Designing a nanobody against the putative glutamine amidotransferase MTH_191

A tyrosine flanked by a glycine and a serine, in a short loop between helices, is the landmark of one surface of MTH_191, a putative glutamine amidotransferase from Methanothermobacter thermautotrophicus. This protein was the target for a nanobody (VHH) that was mutated stepwise by a script.

Target sequence: CGIAGVVYKDGKLHSVGADMTRMLHALQHRGPDSAGFAIYGGLGLEENDYLLNIEVKDKPGLLDMVKETVELVSPIGSDEVIPSVENHIIYRCRITLESFSQLKPLIMDIDSIDDVIVLNGSHSFEMIKDVGSVLEIADRYDTWSKKGTHAIGHTRFSTESIVDRYHAHPFQSYIIPDITVVHNGQITNYWKIREPLERKGHIFETNNDTECIVHYVADKLASGYSLEEALEQSVKDMDGPFSYIVGTPQGVGIAKDQLGLRPGVMAENDEVFAVASEEVSLREVMDTSEVEQISPGEVRVYEI

Starting nanobody: EVQLVESGGGLVQPGGSLRLSCAASGFTFSSYAMAWYRQAPGKGRELVAGISSGGNTDYADSVKGRFTISRDNAKNTLYLQMNSLRPEDTAVYYCVARIWTHSGYSKYWGQGTLVTVSS

Predicted complex (target, then binder):
């Protein structure tokens, strides 16, 4: 698995989709089976609007049921259908909600429809995750043209028995708006982390340890921690070899376990901060001789 | 205009107690996470305790079991009950309001109230 992040310091729109596509492609070595992107800052939605991203089996009447369910809550603005593999489509639509608190309940209502899975709902970032190689996914969703201020991404090679769009990174929490995580490694005490979060009312959709990370970080932020403080506490509480990148509407954060067993490098110039599992990925977005290794237990936060 | 006004600081002997209050105005208090930070002389600000909009609490290790954060949404007031005070608790204590939005998060700081723990 490989993870990458890029942040443009000036807070203006840049070709981060192309940047992340090149960075993730450079991390693919053998048998890639999924990739994912969270591209922040370029979606351009009105204040109370959200983008829903829905996987729908391609059969008669099903998309109409999805639209009807959405329309009980919000008129549908712009929408599109993206054909995908394995007899599915990706339906994307813009909606208007009175408050953020309506988003998760709507997602749960749509998820209750057989053969329908909501991949995400968001305001400030676009999530793209699918099965296939980075280049196949980039062509399918046109990641090359996507603009933003920062992005995080993940690519996976065939080391697991289950490959689908829903279990691909990034993972998202809905306790607070637009928090995403990509992760390389393993959280060996994830059950100890998960149980208290479930008691606080966090709803876990998978058994993936990365979902545990995103809920943990979101919980700390919701409790008044800064991003840096949340990440620092995670390094103390979580066991196992891990590196993760968190995306927020304001930037990214990076954390590495105290043993420092997973590879990770970062670099920075006047315009750009970048982090990646391998140096070859970093060099897709900057030309520098000063590459830092991410130290054991290190936390780093870049906010625009 | 958002305002956070701390009160309740003062001089207290080791082992004593104080209750800090923070009066909030200019925003919908019940929607915000609230926190107490402190800054000892010559040191950076550090998180003491946080409370979510829904009432879930979290504490720094150095104060667990001694301090209790609470909120009264009807009065727009945040509290910190500090028991078993130690000289190392001497600091300026700040009330902080935070909310995460789809644009990132906003945070607001109070002016601070001085707590001195000395015999």
């Amino acid at each position: 698995c490989g993870i990458a992040g890029v942040v443009y310091k000036d807070g203006k729109l840049h070709s981060v989709g192309a940047d992340m596509t090149r960075m993730l492609h450079a991390l693919q070595h053998r048998g890639p089976d999924s990739a994912g992107f969270a591209i922040y800052g370029g979606l351009g939605l009105e204040e109370n609007d959200y983008l829903l991203n829905i996987e729908v089996k391609d059969k008669p009447g099903l998309l109409d049921m999805v639209k009807e369910t959405v329309e009980l809550v919000s008129p549908i603005g712009s929408d599109e259908v993206i054909p995908s593999v394995e007899n599915h489509i990706i339906y994307r639509c813009r909606i208007t909600l009175e408050s953020f608190s309506q988003l998760k309940p709507l997602i749960m209502d749509i998820d209750s429809i057989d053969d329908v899975i909501v991949l995400n709902g968001s305001h400030s970032f676009e999530m793209i995750k699918d099965v296939g190689s980075v280049l196949e996914i980039a062509d399918r969703y046109d990641t090359w043209s996507k603009k933003g201020t920062h992005a995080i991404g993940h690519t996976r090679f065939s080391t697991e028995s289950i490959v689908d769009r829903y279990h691909a990174h990034p993972f998202q929490s809905y306790i607070i708006p637009d928090i995403t995580v990509v992760h390389n490694g393993q959280i060996t005490n994830y059950w100890k982390i998960r149980e208290p979060l479930e008691r606080k009312g966090h709803i876990f959709e998978t058994n993936n340890d990365t979902e545990c990370i995103v809920h943990y970080v979101a919980d700390k932020l919701a409790s008044g921690y800064s991003l840096e403080e949340a990440l620092e506490q995670s390094v103390k509480d979580m066991d196992g070899p891990f590196s993760y990148i968190v995306g927020t509407p304001q930037g990214v954060g990076i954390a590495k376990d105290q043993l420092g067993l997973r590879p990770g490098v970062m670099a920075e110039n006047d315009e750009v901060f970048a982090v990646a599992s391998e140096e070859v990925s970093l060099r897709e977005v900057m030309d520098t001789s000063e590459v830092e290794q991410i130290s054991p237990g290190e936390v780093r936060v870049y906010e625009i | 205009e958002v305002q956070l006004v701390e009160s309740g600081g003062g001089l207290v002997q080791p082992g004593g107690s104080l209750r800090l209050s923070c009066a909030a105005s200019g925003f919908t208090f019940s929607s915000y996470a609230m926190a107490w930070y402190r800054q000892a002389p010559g040191k950076g600000r550090e998180l003491v305790a946080g409370i979510s909009s829904g009432g879930n609490t979290d504490y720094a290790d150095s104060v667990k079991g001694r301090f209790t954060i609470s909120r009264d949404n009807a009065k727009n007031t945040l509290y910190l009950q500090m028991n078993s005070l130690r000289p190392e608790d001497t600091a300026v204590y700040y009330c902080v309001a935070r909310i995460w939005t789809h644009s990132g998060y906003s945070k607001y700081w109070g002016q601070g109230t001085l707590v001195t723990v000395s015999s």

All structures and outcomes here were computed by structure prediction rather than measured, and real binding may differ. Each candidate was made from, and compared with, the best design so far, called the reference. Residues are numbered sequentially along each chain, not by an antibody convention. The first reference was the starting nanobody, which could not be placed on the target with confidence.

1. R98T+G104Y left the prediction as poor as before. Both mutations lay in the binder's third complementarity-determining region (CDR3), where one removed a positive charge and the other replaced a flexible glycine with an aromatic residue. Neither design had a reliable binding geometry, so there were no contacts to compare, and the starting nanobody remained the reference.

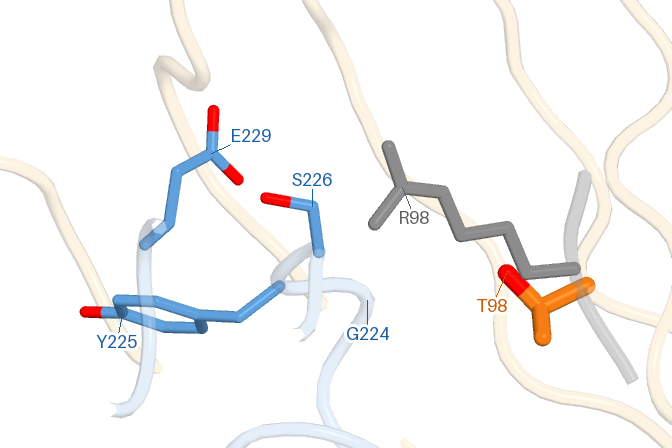
The binder's R98T mutation is shown with the old side chain in gray, the new one in orange, and target residues Gly224, Tyr225, Ser226 and Glu229 in blue. These views use one predicted model apiece and draw its polar contacts as dashes; a bond that most other predictions lack is treated as absent in the text.

2. S106T+K107Q was predicted to improve binding greatly and became the reference. The nanobody now took up a defined position, yet neither new CDR3 residue, Thr106 or Gln107, touched the target consistently, so direct contacts did not explain the gain. Removing the lysine's charge or adding a branched threonine may have altered how the loop was presented, but the two effects could not be separated.

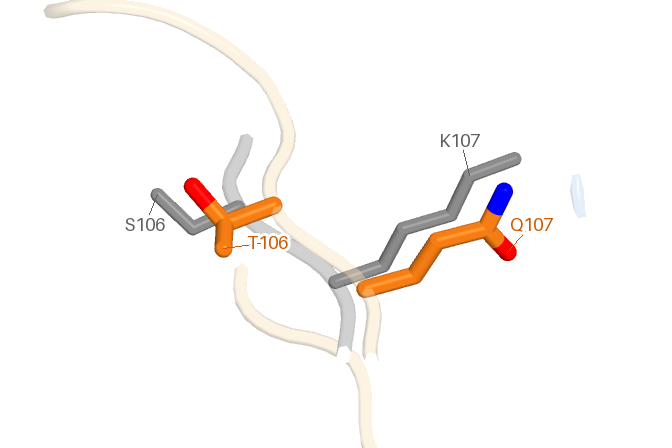
The binder's S106T+K107Q mutations are shown, with no target residue near enough to draw.

3. W100M+H102V came out about level with the reference and was not kept. In CDR3, Trp100 had rested against the target's Ile176, Ile179, Leu221 and Thr248, whereas methionine met Ile176, Leu221 and Ala222. Binder His102 had hydrogen-bonded to target His123 and the backbone of Glu47, whereas valine packed against the target's Tyr50, Phe100, His123 and Pro177. Elsewhere, binder Arg98 lost its salt bridge to target Glu229, and binder Tyr105 its backbone hydrogen bond to target Gln250, while binder Tyr37 gained hydrogen bonds to the target backbone at Gly224 and Ser226. The gains and losses apparently balanced.

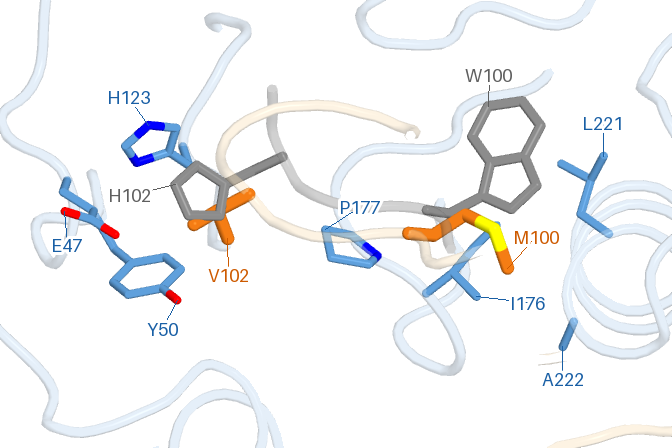
The binder's W100M+H102V mutations are shown with target residues including Tyr50, His123, Ile176 and Leu221.

4. A35S+T106S came out ahead in the prediction and was carried forward. Ser35 in CDR1 only grazed target Gly224, as alanine had, and the restored Ser106 made no lasting contact. The differences lay nearby: binder Ala33 settled against target Ser223, binder Arg98 traded its salt bridge with target Glu229 for packing on Tyr225, and binder Trp100 left target Ile179. A small shift toward the tyrosine loop may have been responsible. Thr106 was evidently dispensable, at least alongside Ser35.

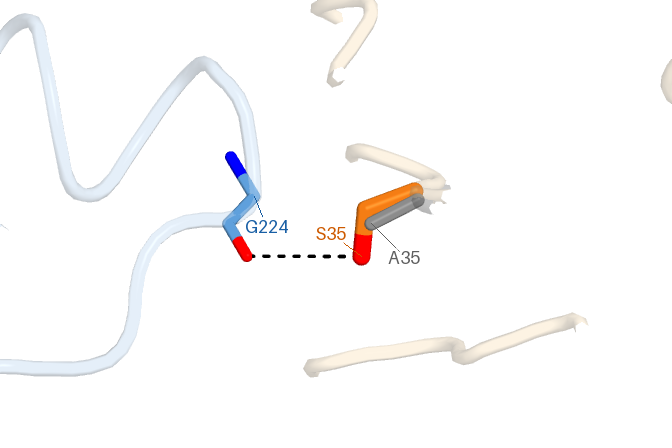
The binder's A35S mutation is shown beside target Gly224.

5. S53T+G54S made no appreciable difference to predicted binding, and the reference stood. In CDR2, Thr53 just reached target Ala222, which serine had not, while position 54 stayed out of steady contact. Binder Trp100 gained packing on target Leu227, perhaps offset by the loss of binder Ala33's contact with target Ser223 and binder His102's hydrogen bond to target His123.

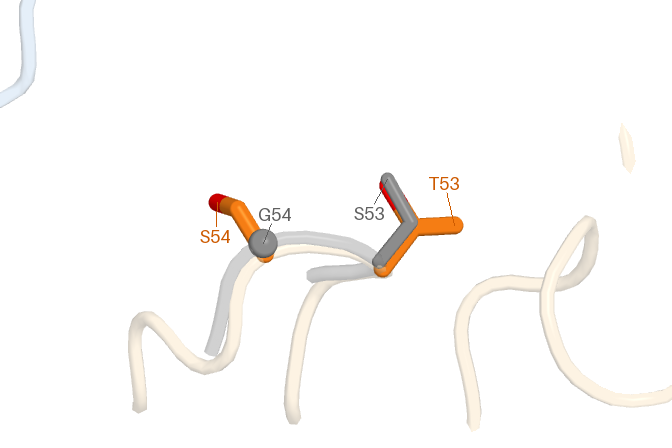
The binder's S53T+G54S mutations are shown, with no target residue within drawing distance.

6. S35L+S103F was strongly disfavored by the calculation and was discarded. Both binder serines had lightly brushed the target, Ser35 at Gly224 and Ser103, in CDR3, at His123, Pro249 and Gln250. With leucine and phenylalanine in their place, no dependable complex emerged. One or both positions may have lacked room for a bulky hydrophobic side chain.

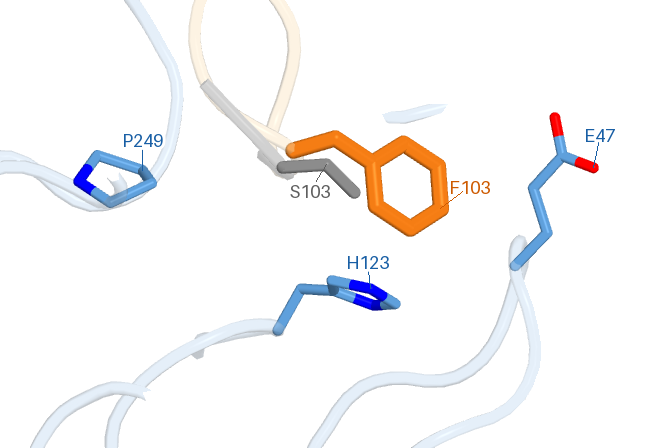
The binder's S103F mutation is shown with target Glu47, His123 and Pro249.

7. S53T+I99Y was expected neither to help nor to hurt, and was not adopted. Thr53 again skimmed target Ala222, and CDR3 position 99 had no consistent partner as either isoleucine or tyrosine. Binder His102 gained packing on target Asp178 but lost its hydrogen bond to His123, and binder Ala33 lost its packing on target Ser223. The added aromatic ring appeared to offer the interface little.

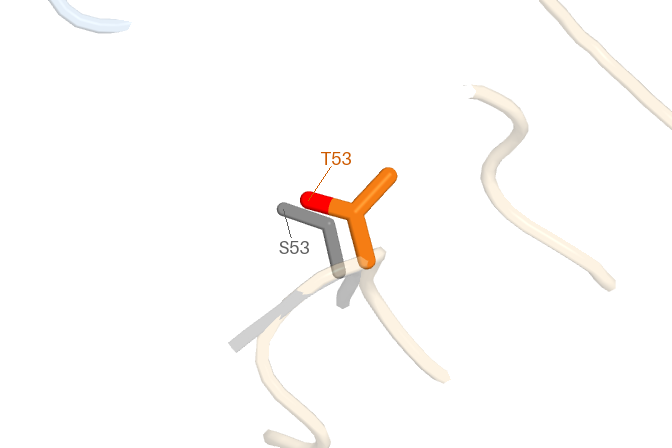
The binder's S53T mutation is shown, with no target residue close enough to appear.

8. D58Q+Y59K was predicted to weaken binding severely, so the reference was retained. Asp58 in CDR2 had formed a salt bridge with target Lys220 and leaned on Tyr225, although it also lay near the like-charged target Asp219. Binder Tyr59 had made no steady contact. After mutation, the nanobody could no longer be placed reliably. Removing an acid and adding a base near a target lysine was a plausible cause, but the loss of Tyr59 could also have disturbed the nanobody itself.

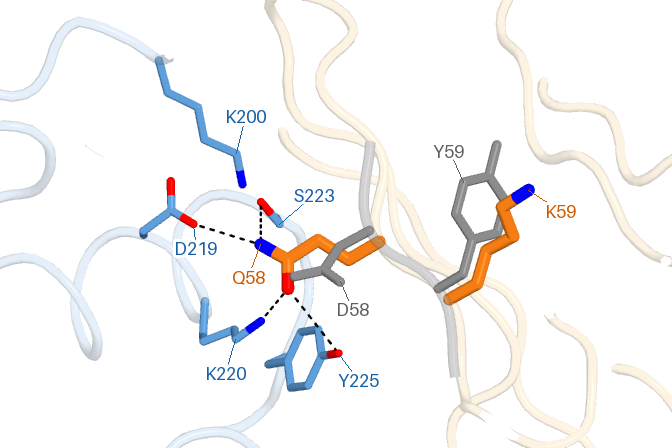
The binder's D58Q+Y59K mutations are shown with target residues including Asp219, Lys220 and Tyr225.

9. S53T+W100F was expected to help slightly and became the reference. Thr53 had no stable contact this time. Binder Phe100 kept the hydrophobic packing on target Ile176 and Leu221 but gave up Thr248. Binder Tyr105 now lay against target Ile176 and Thr248 and hydrogen-bonded to the backbone of Pro177, possibly using space freed by the smaller ring, while binder Ala33 loosened from target Ser223. Neither mutation was tested alone, so the gain belonged to the pair.

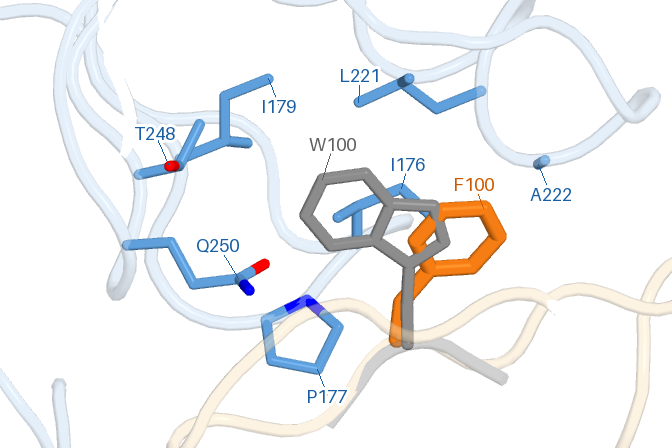
The binder's W100F mutation is shown with target residues including Ile176, Pro177, Leu221 and Thr248.

10. A33I+F100W was slightly favored by the calculation and was carried forward. In CDR1, Ala33 had only grazed target Leu221, Ala222 and Gly224, whereas the larger isoleucine packed against Ala222 and Ser223 at the end of a helix. The restored Trp100 still covered target Ile176 and Leu221, and binder Tyr105 lost its recently acquired contacts. Better filling at position 33 was a reasonable interpretation, although the tryptophan's contribution was not isolated.

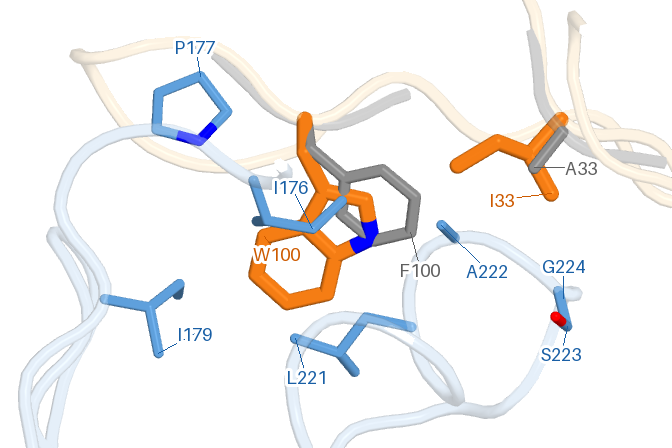
The binder's A33I+F100W mutations are shown with target residues including Ile176, Leu221, Ala222 and Ser223.

11. S31D+I33V left predicted binding essentially unchanged and was set aside. Valine, branched like isoleucine but one carbon smaller, preserved the packing on target Ala222 and Ser223. Position 31 in CDR1 made no regular contact before or after, which probably explained why it tolerated a charge.

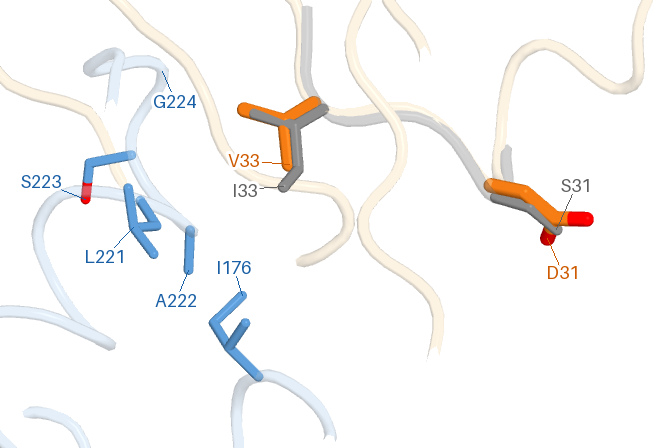
The binder's S31D+I33V mutations are shown with target Ile176, Leu221, Ala222, Ser223 and Gly224.

12. S31D+I33V+Q107S was on a par with the reference in the prediction and did not replace it. Val33 again lay against target Ala222 and Ser223, while Asp31 and Ser107 found no steady partners. Binder His102 added packing on target Glu47 without evident benefit. Glutamine itself therefore seemed unnecessary at position 107, where another neutral polar residue served.

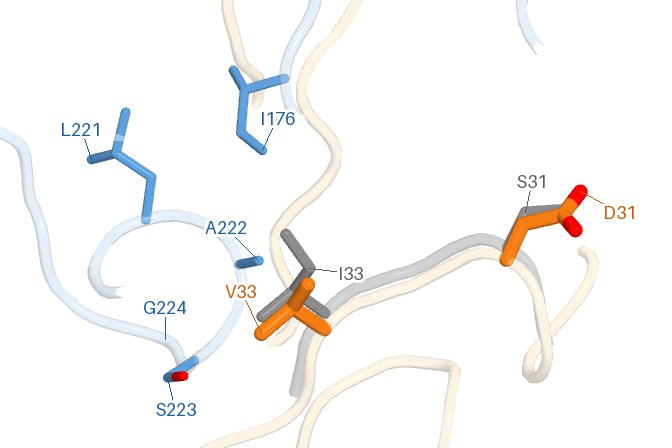
The S31D and I33V mutations of this binder are shown near target residues including Ala222 and Ser223.

13. S31D+S103E was neutral in the calculation, and the reference stayed. Asp31 remained without a steady contact. Binder Ser103 had brushed target Pro249, and glutamate made similarly faint contact with His123, Pro249 and Gln250. Position 103 could thus accept a longer, flexible side chain. This hinted that candidate 6 had suffered from Leu35 or from the rigid phenyl ring, rather than from length alone at 103.

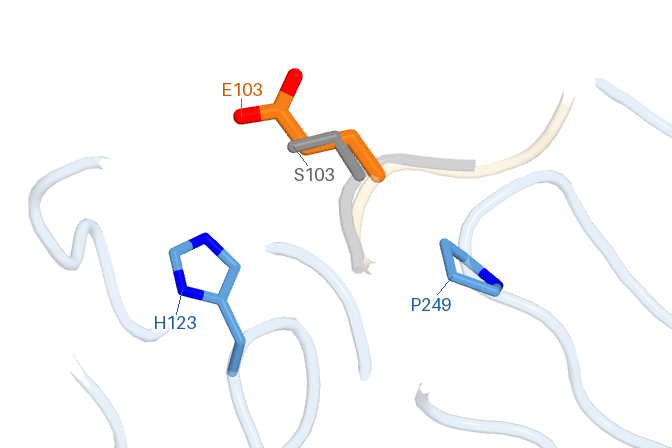
The binder's S103E mutation is shown with target His123 and Pro249.

14. Y105S had little effect on predicted binding and was not retained. The backbone hydrogen bond from this CDR3 position to target Gln250 survived, and serine replaced the ring's packing on Gln250 with a side-chain hydrogen bond. Binder Trp100 and His102 gained packing on target Thr248 and Glu47, respectively, while binder Asp58 lost a hydrogen bond to target Tyr225. The ring was dispensable, perhaps because the main chain maintained the link.

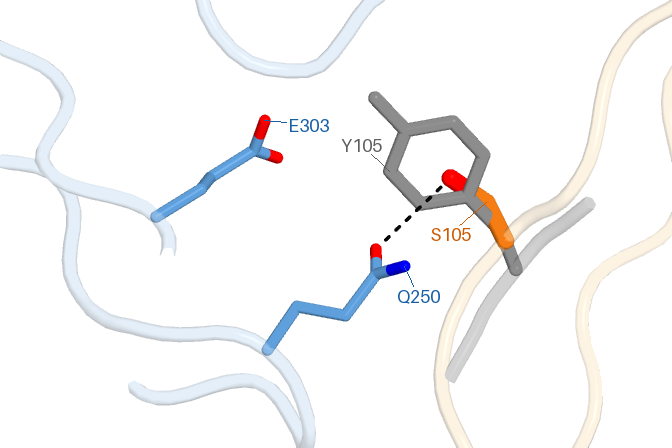
The binder's Y105S mutation is shown with target Gln250 and Glu303.

The best design was candidate 10, which differed from the start by A33I+A35S+S53T+K107Q. It came out far ahead of the starting nanobody in the prediction, with a confidently modelled interface.

Final nanobody: EVQLVESGGGLVQPGGSLRLSCAASGFTFSSYIMSWYRQAPGKGRELVAGISTGGNTDYADSVKGRFTISRDNAKNTLYLQMNSLRPEDTAVYYCVARIWTHSGYSQYWGQGTLVTVSS

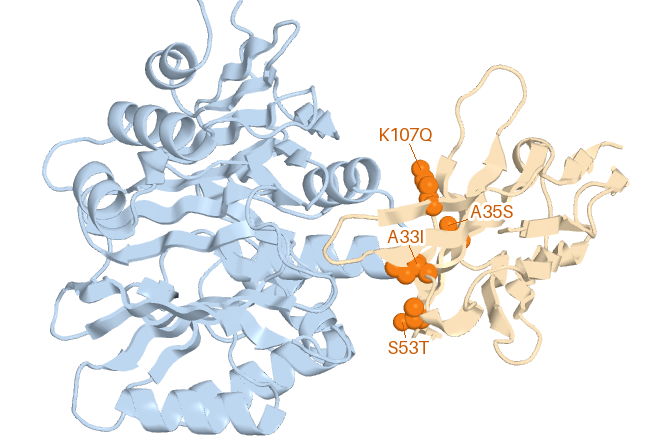
The final complex is shown with the target in pale blue, the binder in pale orange, and side chains that differ from the start as orange spheres.

Overall, the predictions favored a binder that surrounded the target's Tyr225 loop. Binder Leu47, in the framework, packed on that tyrosine, and binder Asp58 both packed on it and hydrogen-bonded to it while pairing with target Lys220. Binder Arg98 bonded to the target backbone at Gly224 and rested on Ser226, and framework Tyr37 hydrogen-bonded to target Glu229. Farther along CDR3, His102 engaged target Tyr50, His123 and Ser124, and the backbone of residue 105, whether tyrosine or serine, bonded to target Gln250.

The calculations were most consistent with a sizeable hydrophobic residue at binder position 100, over target Ile176 and Leu221, and a branched aliphatic one at 33, against target Ala222 and Ser223. With less certainty, because the mutations came in combination, they favored an acid at 58, a small residue at 35 and a neutral polar residue at 107. Positions 31, 53, 54 and 99 tolerated the substitutions tried. The changes to avoid were bulky hydrophobic residues at 35 and 103 together, and loss of the acid at 58 combined with a lysine at 59.